# A nanobody interface with a HicB family antitoxin

The target is a HicB family antitoxin from an Actinomycetes type II toxin-antitoxin system, possibly a single domain of it: MAQKHVLTAVLTPDLDGGYVAQVAELPGAISQGETVEEALVNVREAAELYLEDATAEELAALDAHPVTAAVQVSVG

The starting design is a nanobody (VHH): QLQLVESGGGLVQPGGSLRLSCEASGFTSSRRSGGWYRQAPGKQRELVAYIFDDGDIAYADSVKGRFTISRDNAKNTVYLQMNSLRPEDTAIYYCAKNGRDSSGGIQQYWGKGTPVTVSS

Structure prediction before any mutation:
Amino acid sequence: MAQKHVLTAVLTPDLDGGYVAQVAELPGAISQGETVEEALVNVREAAELYLEDATAEELAALDAHPVTAAVQVSVG
Amino acid sequence: QLQLVESGGGLVQPGGSLRLSCEASGFTSSRRSGGWYRQAPGKQRELVAYIFDDGDIAYADSVKGRFTISRDNAKNTVYLQMNSLRPEDTAIYYCAKNGRDSSGGIQQYWGKGTPVTVSS
């Protein structure tokens, strides 16, 4: 039985169109797509390949999900 | 060497059907995932259908209900059954699959494409 994990995808829109998707728990799982839906398909496939050789210890570490938060900064 | 070979494209009238095949070879991963993209002249390449290793499937909204992705894992082959074809489905159809290169990096591999023309 395949073990399911829910991970965190961060999608960054490109001003020229499309999205870059990165899985926060897996720094090397990065992909892109023309739409949000396409980028999510691509990053899921990248994440699944990234984890193909993962140990049980590495898989258990995925349960420590990142926290996302907005922070205000001033420049100038 | 990693290779994806598409076949089954051609000229068909509106309302007709085609079945595309994509045979994979040389991949070191045992993953049974893969999918289809298409590119019409002057447009960006778009996802058409994708099947994941566990059998989950994603379709582009424009093809839902008309196209069906399937696979034969014993043959390392992914299929795209295209029914109720329309002129706007005219494109070069590409098979794609992720794999690891010789240094272990993850890359997306593409076939050379099979042209599909839907015209009366």

Residues are numbered sequentially along each chain, not by an antibody scheme. The site is mainly a target helix, where acidic Glu38, Glu45, Glu48 and Glu52 mix with polar Asn42, basic Arg44 and the hydrophobic surfaces of Val41, Ala46, Leu49 and Tyr50. The binder's CDR1 faces the stretch from Glu45 to Glu52, CDR2 covers Val41 and Arg44, CDR3 reaches Leu49 and Tyr50, and the framework meets Glu38, Val41 and Asn42.

All structures here are computed, and every effect comes from comparing predictions, not from measurement.

## CDR2 and its flanking loops

S33W/D54I is a poorer predicted binder than the start. Originally, CDR1 Ser33 hydrogen-bonds to target Glu45, and CDR2 Asp54 forms salt bridges with target Lys4 and Arg44. Two hydrophobic replacements could disrupt these polar links, but the variant cannot be placed reliably on the target, and neither mutation can be blamed alone.

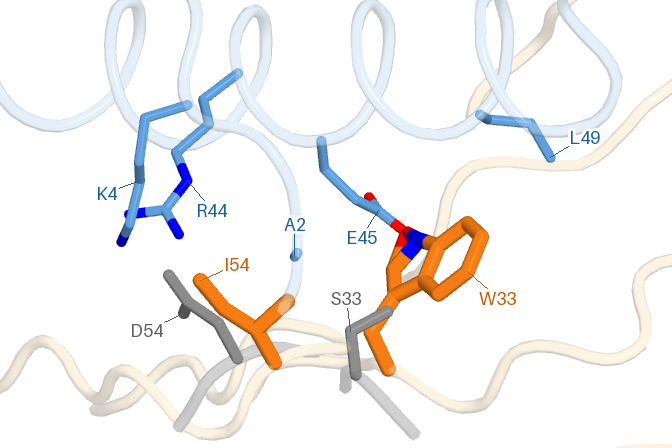
S33W and D54I near target Lys4, Arg44 and Glu45, with old side chains gray, new ones orange and target residues blue. Only one of the repeated predictions is pictured each time, with dashes for its possible hydrogen bonds; the text follows the consensus of the predictions, so the two can differ.

For D54S/G99E, the predicted effect is neutral. Binder Ser54 gives up both salt bridges and only grazes target Arg44. In CDR3, position 99 stays marginal to target Leu49, while Arg100 gains a hydrogen bond to the backbone of target Tyr50. The Asp54 bridges may be dispensable, unless the second mutation masks their loss.

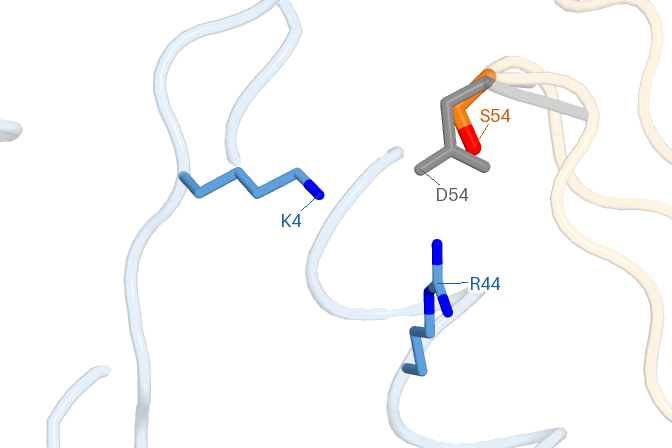
D54S beside target Lys4 and Arg44.

F52E has a strongly negative predicted effect. CDR2 Phe52 lies against target Val41, Arg44 and Glu45, whereas the variant has no dependable pose. Glutamate probably sacrifices that packing and brings a negative charge close to Glu45.

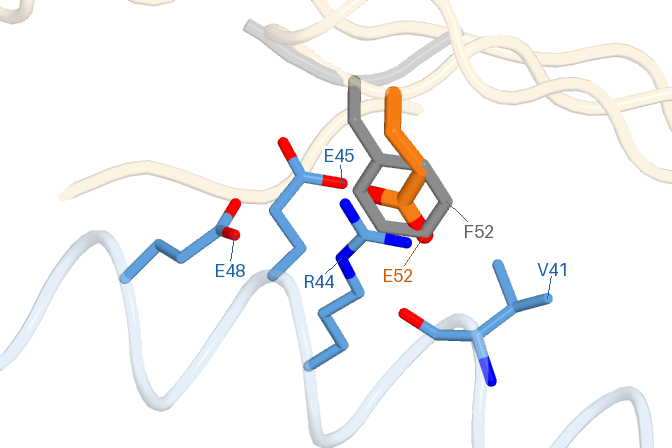
F52E among target Val41, Arg44, Glu45 and Glu48.

I106V leaves predicted binding about the same. The smaller CDR3 side chain still rests against target Leu49 and Tyr50 and also meets Ala46, so this hydrophobic patch appears to accept either branched residue.

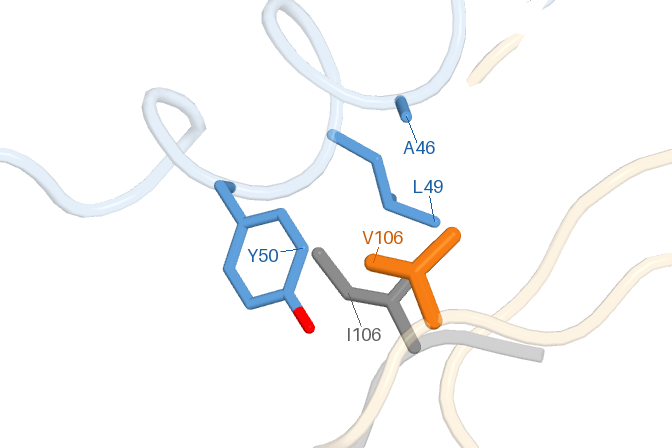
I106V with target Ala46, Leu49 and Tyr50.

The predicted effect of S33F/F52D is negative. It removes the hydroxyl bonded to target Glu45 and replaces the ring over target Val41 and Arg44 with a short acid. Crowding and charge repulsion are both plausible, but no trustworthy complex emerges to distinguish them.

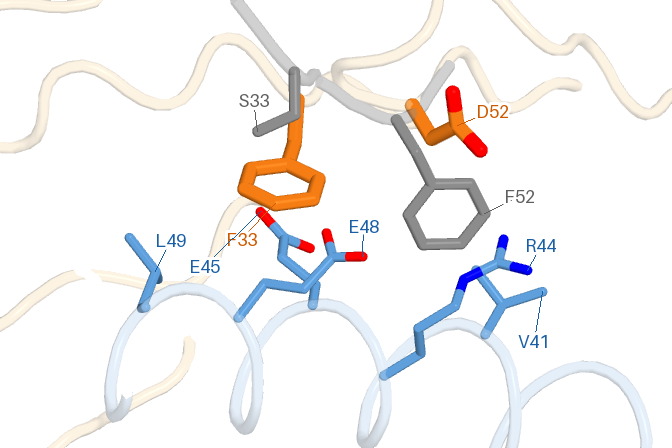
S33F and F52D near target Val41, Arg44, Glu45 and Leu49.

With F52W, predicted binding is essentially unchanged. Tryptophan covers target Val41, Arg44 and Glu45 as phenylalanine does, suggesting that an aromatic face suits this spot and extra size adds little. The start remains the running best.

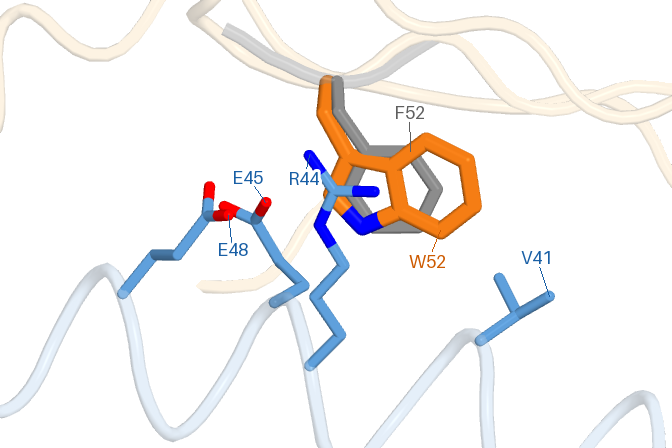
F52W against target Val41, Arg44 and Glu45.

## Around target Glu45

R31N/N98H is a better predicted binder and becomes the running best. CDR1 position 31 loses its salt bridges to target Glu45 and Glu48 but stays against Leu49. In CDR3, where Asn98 simply leans on target Glu45, His98 hydrogen-bonds to it and to target Ser31, and also contacts Asn42. Binder Gln108 gains a hydrogen bond to target Asn42, and binder Ser33 settles against Glu45. The polar network around the histidine ring may outweigh the lost bridges, although N98H is never tested alone.

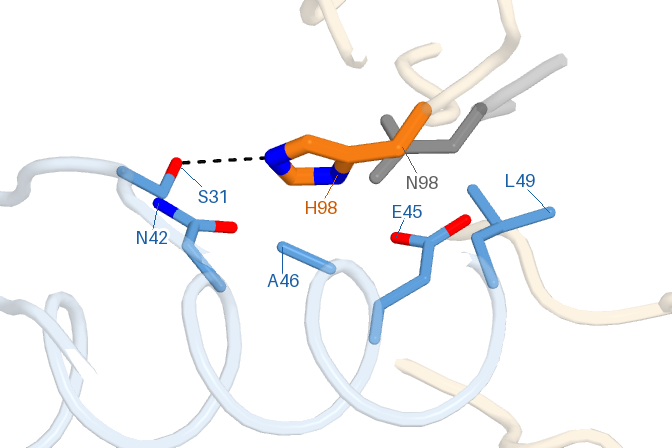
N98H with target Ser31, Asn42, Glu45 and Ala46.

On this background, F52E gives a far poorer predicted binder. The ring covering target Val41 and Arg44 is gone, and again the binder finds no reliable placement. The His98 contacts apparently cannot compensate.

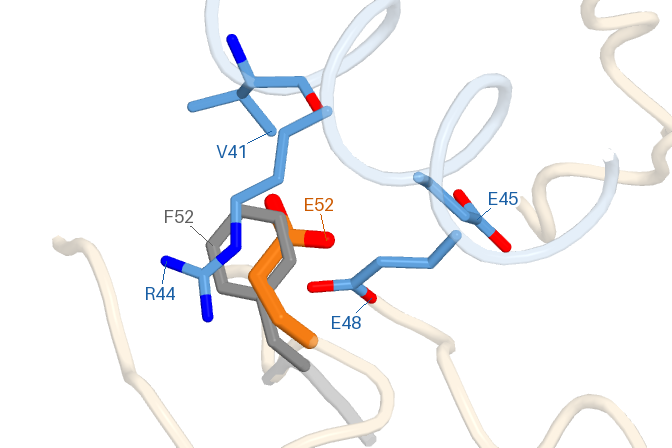
F52E, overlaid on the earlier design's pose, near target Val41, Arg44 and Glu45.

S33Y/R100W has a large negative predicted effect. In the running best, Ser33 sits against target Glu45 and Arg100 hydrogen-bonds to the backbone of target Leu49. Bulky rings may crowd the first site and forfeit the bond at the second, but the pose is uncertain and their shares are unknown.

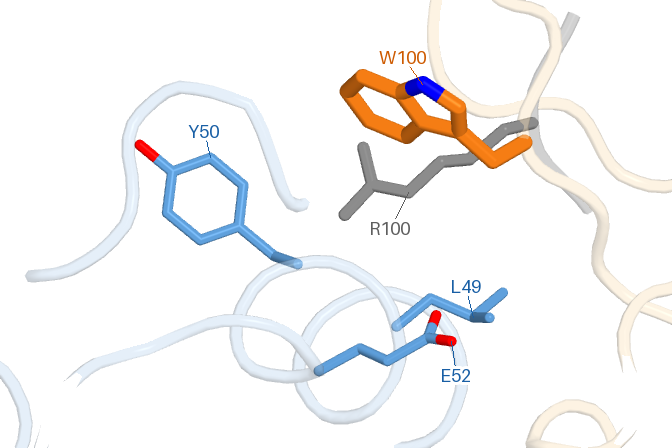
R100W, overlaid on the earlier design's pose, near target Leu49, Tyr50 and Glu52.

S33N is a poorer predicted binder. Asparagine keeps the contact with target Glu45, but the backbone of binder Ser30 loses its hydrogen bond to target Glu52. New links from binder Arg45 to target Glu34 and from binder Arg100 to the target Tyr50 backbone do not rescue it. Even modest added bulk at position 33 may displace CDR1.

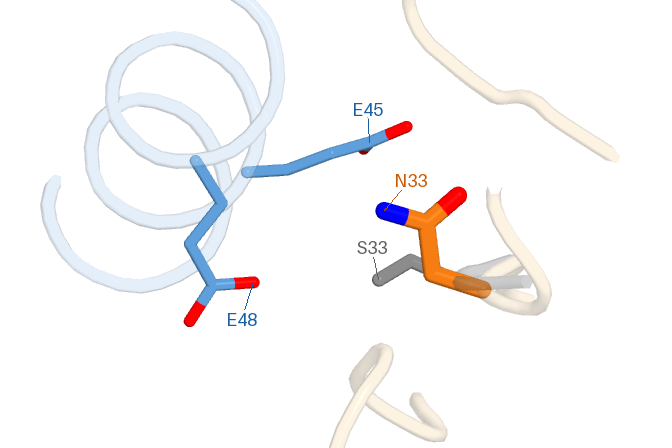
S33N beside target Glu45 and Glu48.

For Y50N, the predicted effect is positive, and the mutation is carried forward. The binder's CDR2 Tyr50 contacts target Val41 and Glu45 and hydrogen-bonds to the latter. Asn50 retains only the Val41 contact in this variant, while binder His98 gains packing against target Ala46. A smaller residue may let the helix sit closer, though the local contacts alone do not explain the gain.

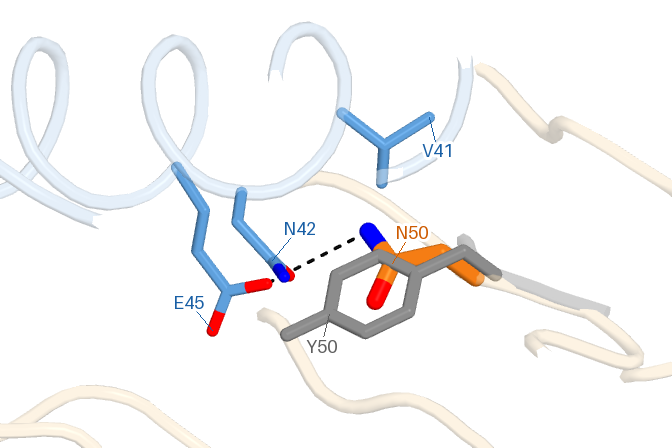
Y50N with target Val41, Asn42 and Glu45.

F52L/R100I is a much poorer predicted binder. It removes both the ring over target Val41 and Arg44 and the arginine that now bonds to the backbone of target Leu49 and Tyr50. Leucine lacks a flat face and isoleucine's side chain cannot donate hydrogen bonds, so either could be responsible; the variant yields no credible pose.

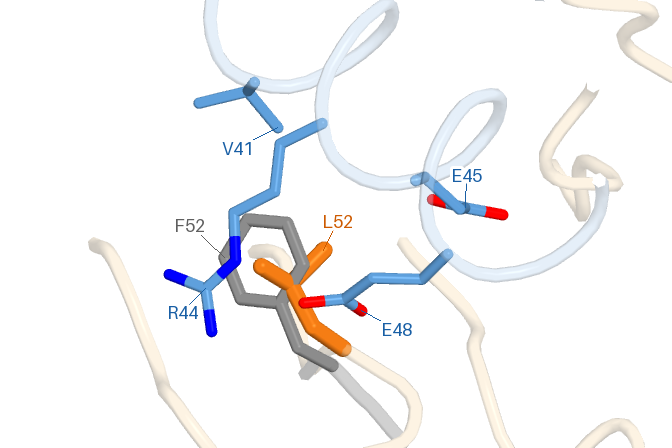
F52L, overlaid on the earlier design's pose, near target Val41, Arg44 and Glu45.

## CDR1 and CDR3 around target Leu49

S30R/N31R has a positive predicted effect and becomes the running best. Binder Asn31 only skims the helix, whereas the restored Arg31 forms salt bridges with target Glu45 and Glu48 and lies along Glu48 and Leu49. Binder position 30 keeps its backbone hydrogen bond to target Glu52 but loses the side-chain one. Binder His98 gains a bond to the target Asn42 backbone, and Ser33 loses its packing against Glu45. A long, positive side chain at position 31 seems well matched to this acidic stretch.

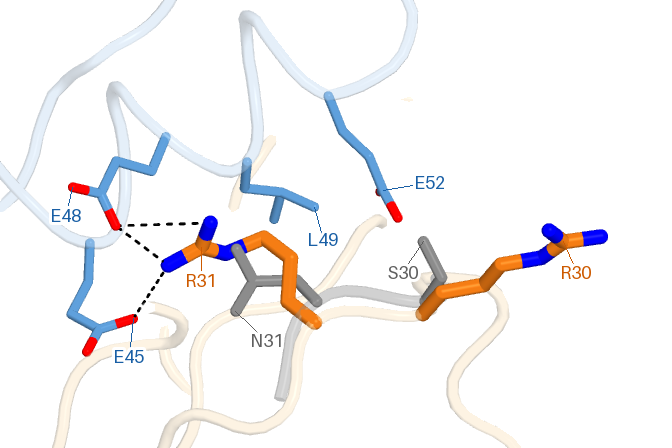
S30R and N31R facing target Glu45, Glu48, Leu49 and Glu52.

G99N makes no appreciable predicted difference and is not kept. Like glycine, asparagine hardly reaches target Leu49. Binder His98 loses its bond to the target Asn42 backbone, and Arg100 its bond and packing with target Leu49, which suggests these contacts are not decisive.

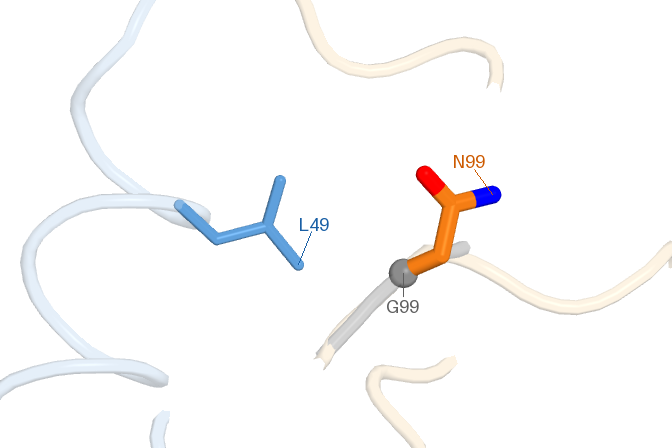
G99N near target Leu49.

R31N alone is a poorer predicted binder. The salt bridges to target Glu45 and Glu48 disappear, leaving only glancing contacts. Binder His98 gains hydrogen bonds to Glu45, but binder Phe52 and Arg100 lose some packing. This isolates the value of Arg31, which stays, and hints that the earlier R31N/N98H gain comes despite R31N.

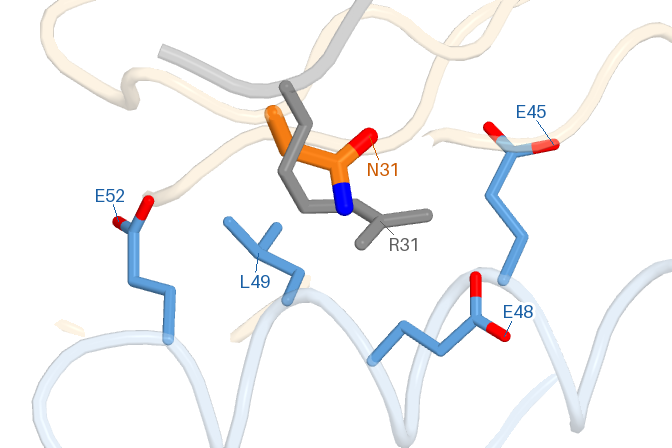
R31N facing target Glu45, Glu48, Leu49 and Glu52.

The predicted effect of S29R/I106D is strongly negative. CDR1 Ser29 hydrogen-bonds to target Glu52, while Arg29 finds no lasting partner. Binder Asp106 loses target Tyr50 and puts a charge against Ala46 and Leu49, probably at a desolvation cost. Hydrogen bonds from binder Arg30 to target Glu52 and from His98 to target Ser31 also vanish, although binder Arg100 gains a salt bridge to Glu52. Either mutation could drive the decline.

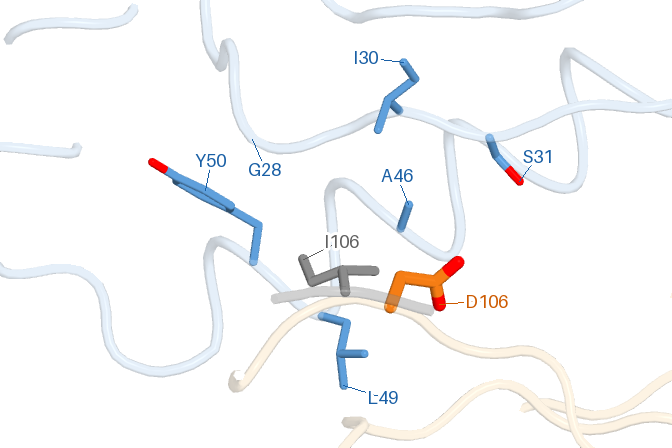
I106D near target Ser31, Ala46, Leu49 and Tyr50.

I106F/Q108K gives a poorer predicted binder. Phe106 keeps contact with target Leu49 and Tyr50 but loses Ala46, Lys108 preserves the hydrogen bond to target Asn42, and binder Arg100 gains a salt bridge to target Glu52. The ring may fit less well or the added charge may be unfavorable; the contacts do not settle which.

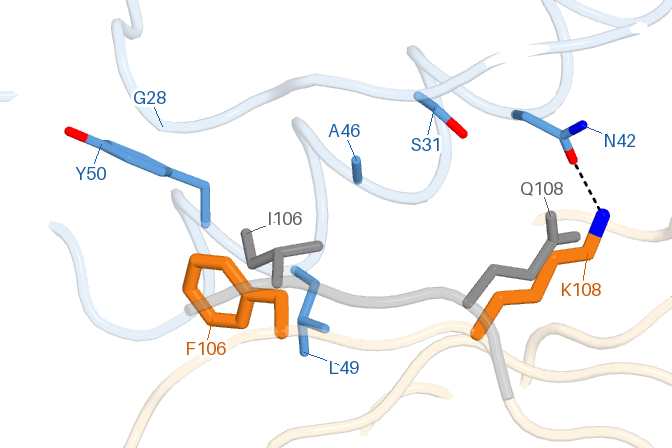
I106F and Q108K near target Asn42, Ala46, Leu49 and Tyr50.

## The whole interface

The overall best design carries S30R/Y50N/N98H and is a far better predicted binder than the start, with a confidently modelled interface: QLQLVESGGGLVQPGGSLRLSCEASGFTSRRRSGGWYRQAPGKQRELVANIFDDGDIAYADSVKGRFTISRDNAKNTVYLQMNSLRPEDTAIYYCAKHGRDSSGGIQQYWGKGTPVTVSS

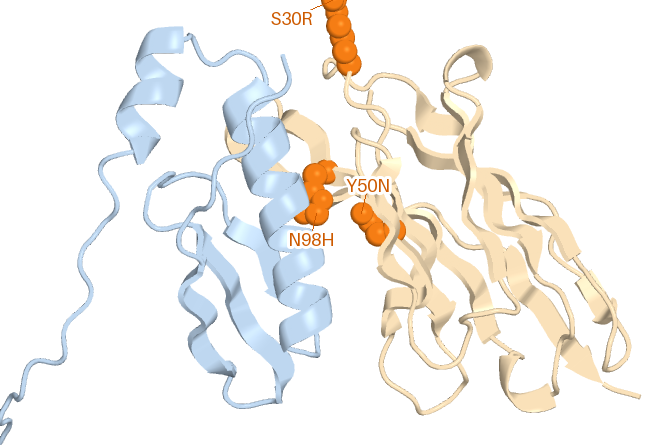
The final complex, with the target pale blue, the binder pale orange and side chains that differ from the start as orange spheres.

The predictions favor a binder that combines hydrophobic cover with polar partners for the helix's acids. They prefer an aromatic residue, Phe or Trp, at binder position 52 over target Val41 and Arg44, and Ile or Val at 106 against target Ala46, Leu49 and Tyr50. Binder Arg31 pairs with target Glu45 and Glu48. Ser is preferred at 33, and Asn over Tyr at 50; both hydrogen-bond to target Glu45 in the final model. Binder His98 probably helps by linking target Ser31 and Asn42, while any separate benefit of Arg30 is unproven.

The clearest things to avoid are an acid at binder position 52, a larger residue at 33 and asparagine at 31. Evidence from paired mutations also argues, less firmly, for keeping Ser29 and Gln108 and against hydrophobic replacements for Arg100 or a charge or ring at 106.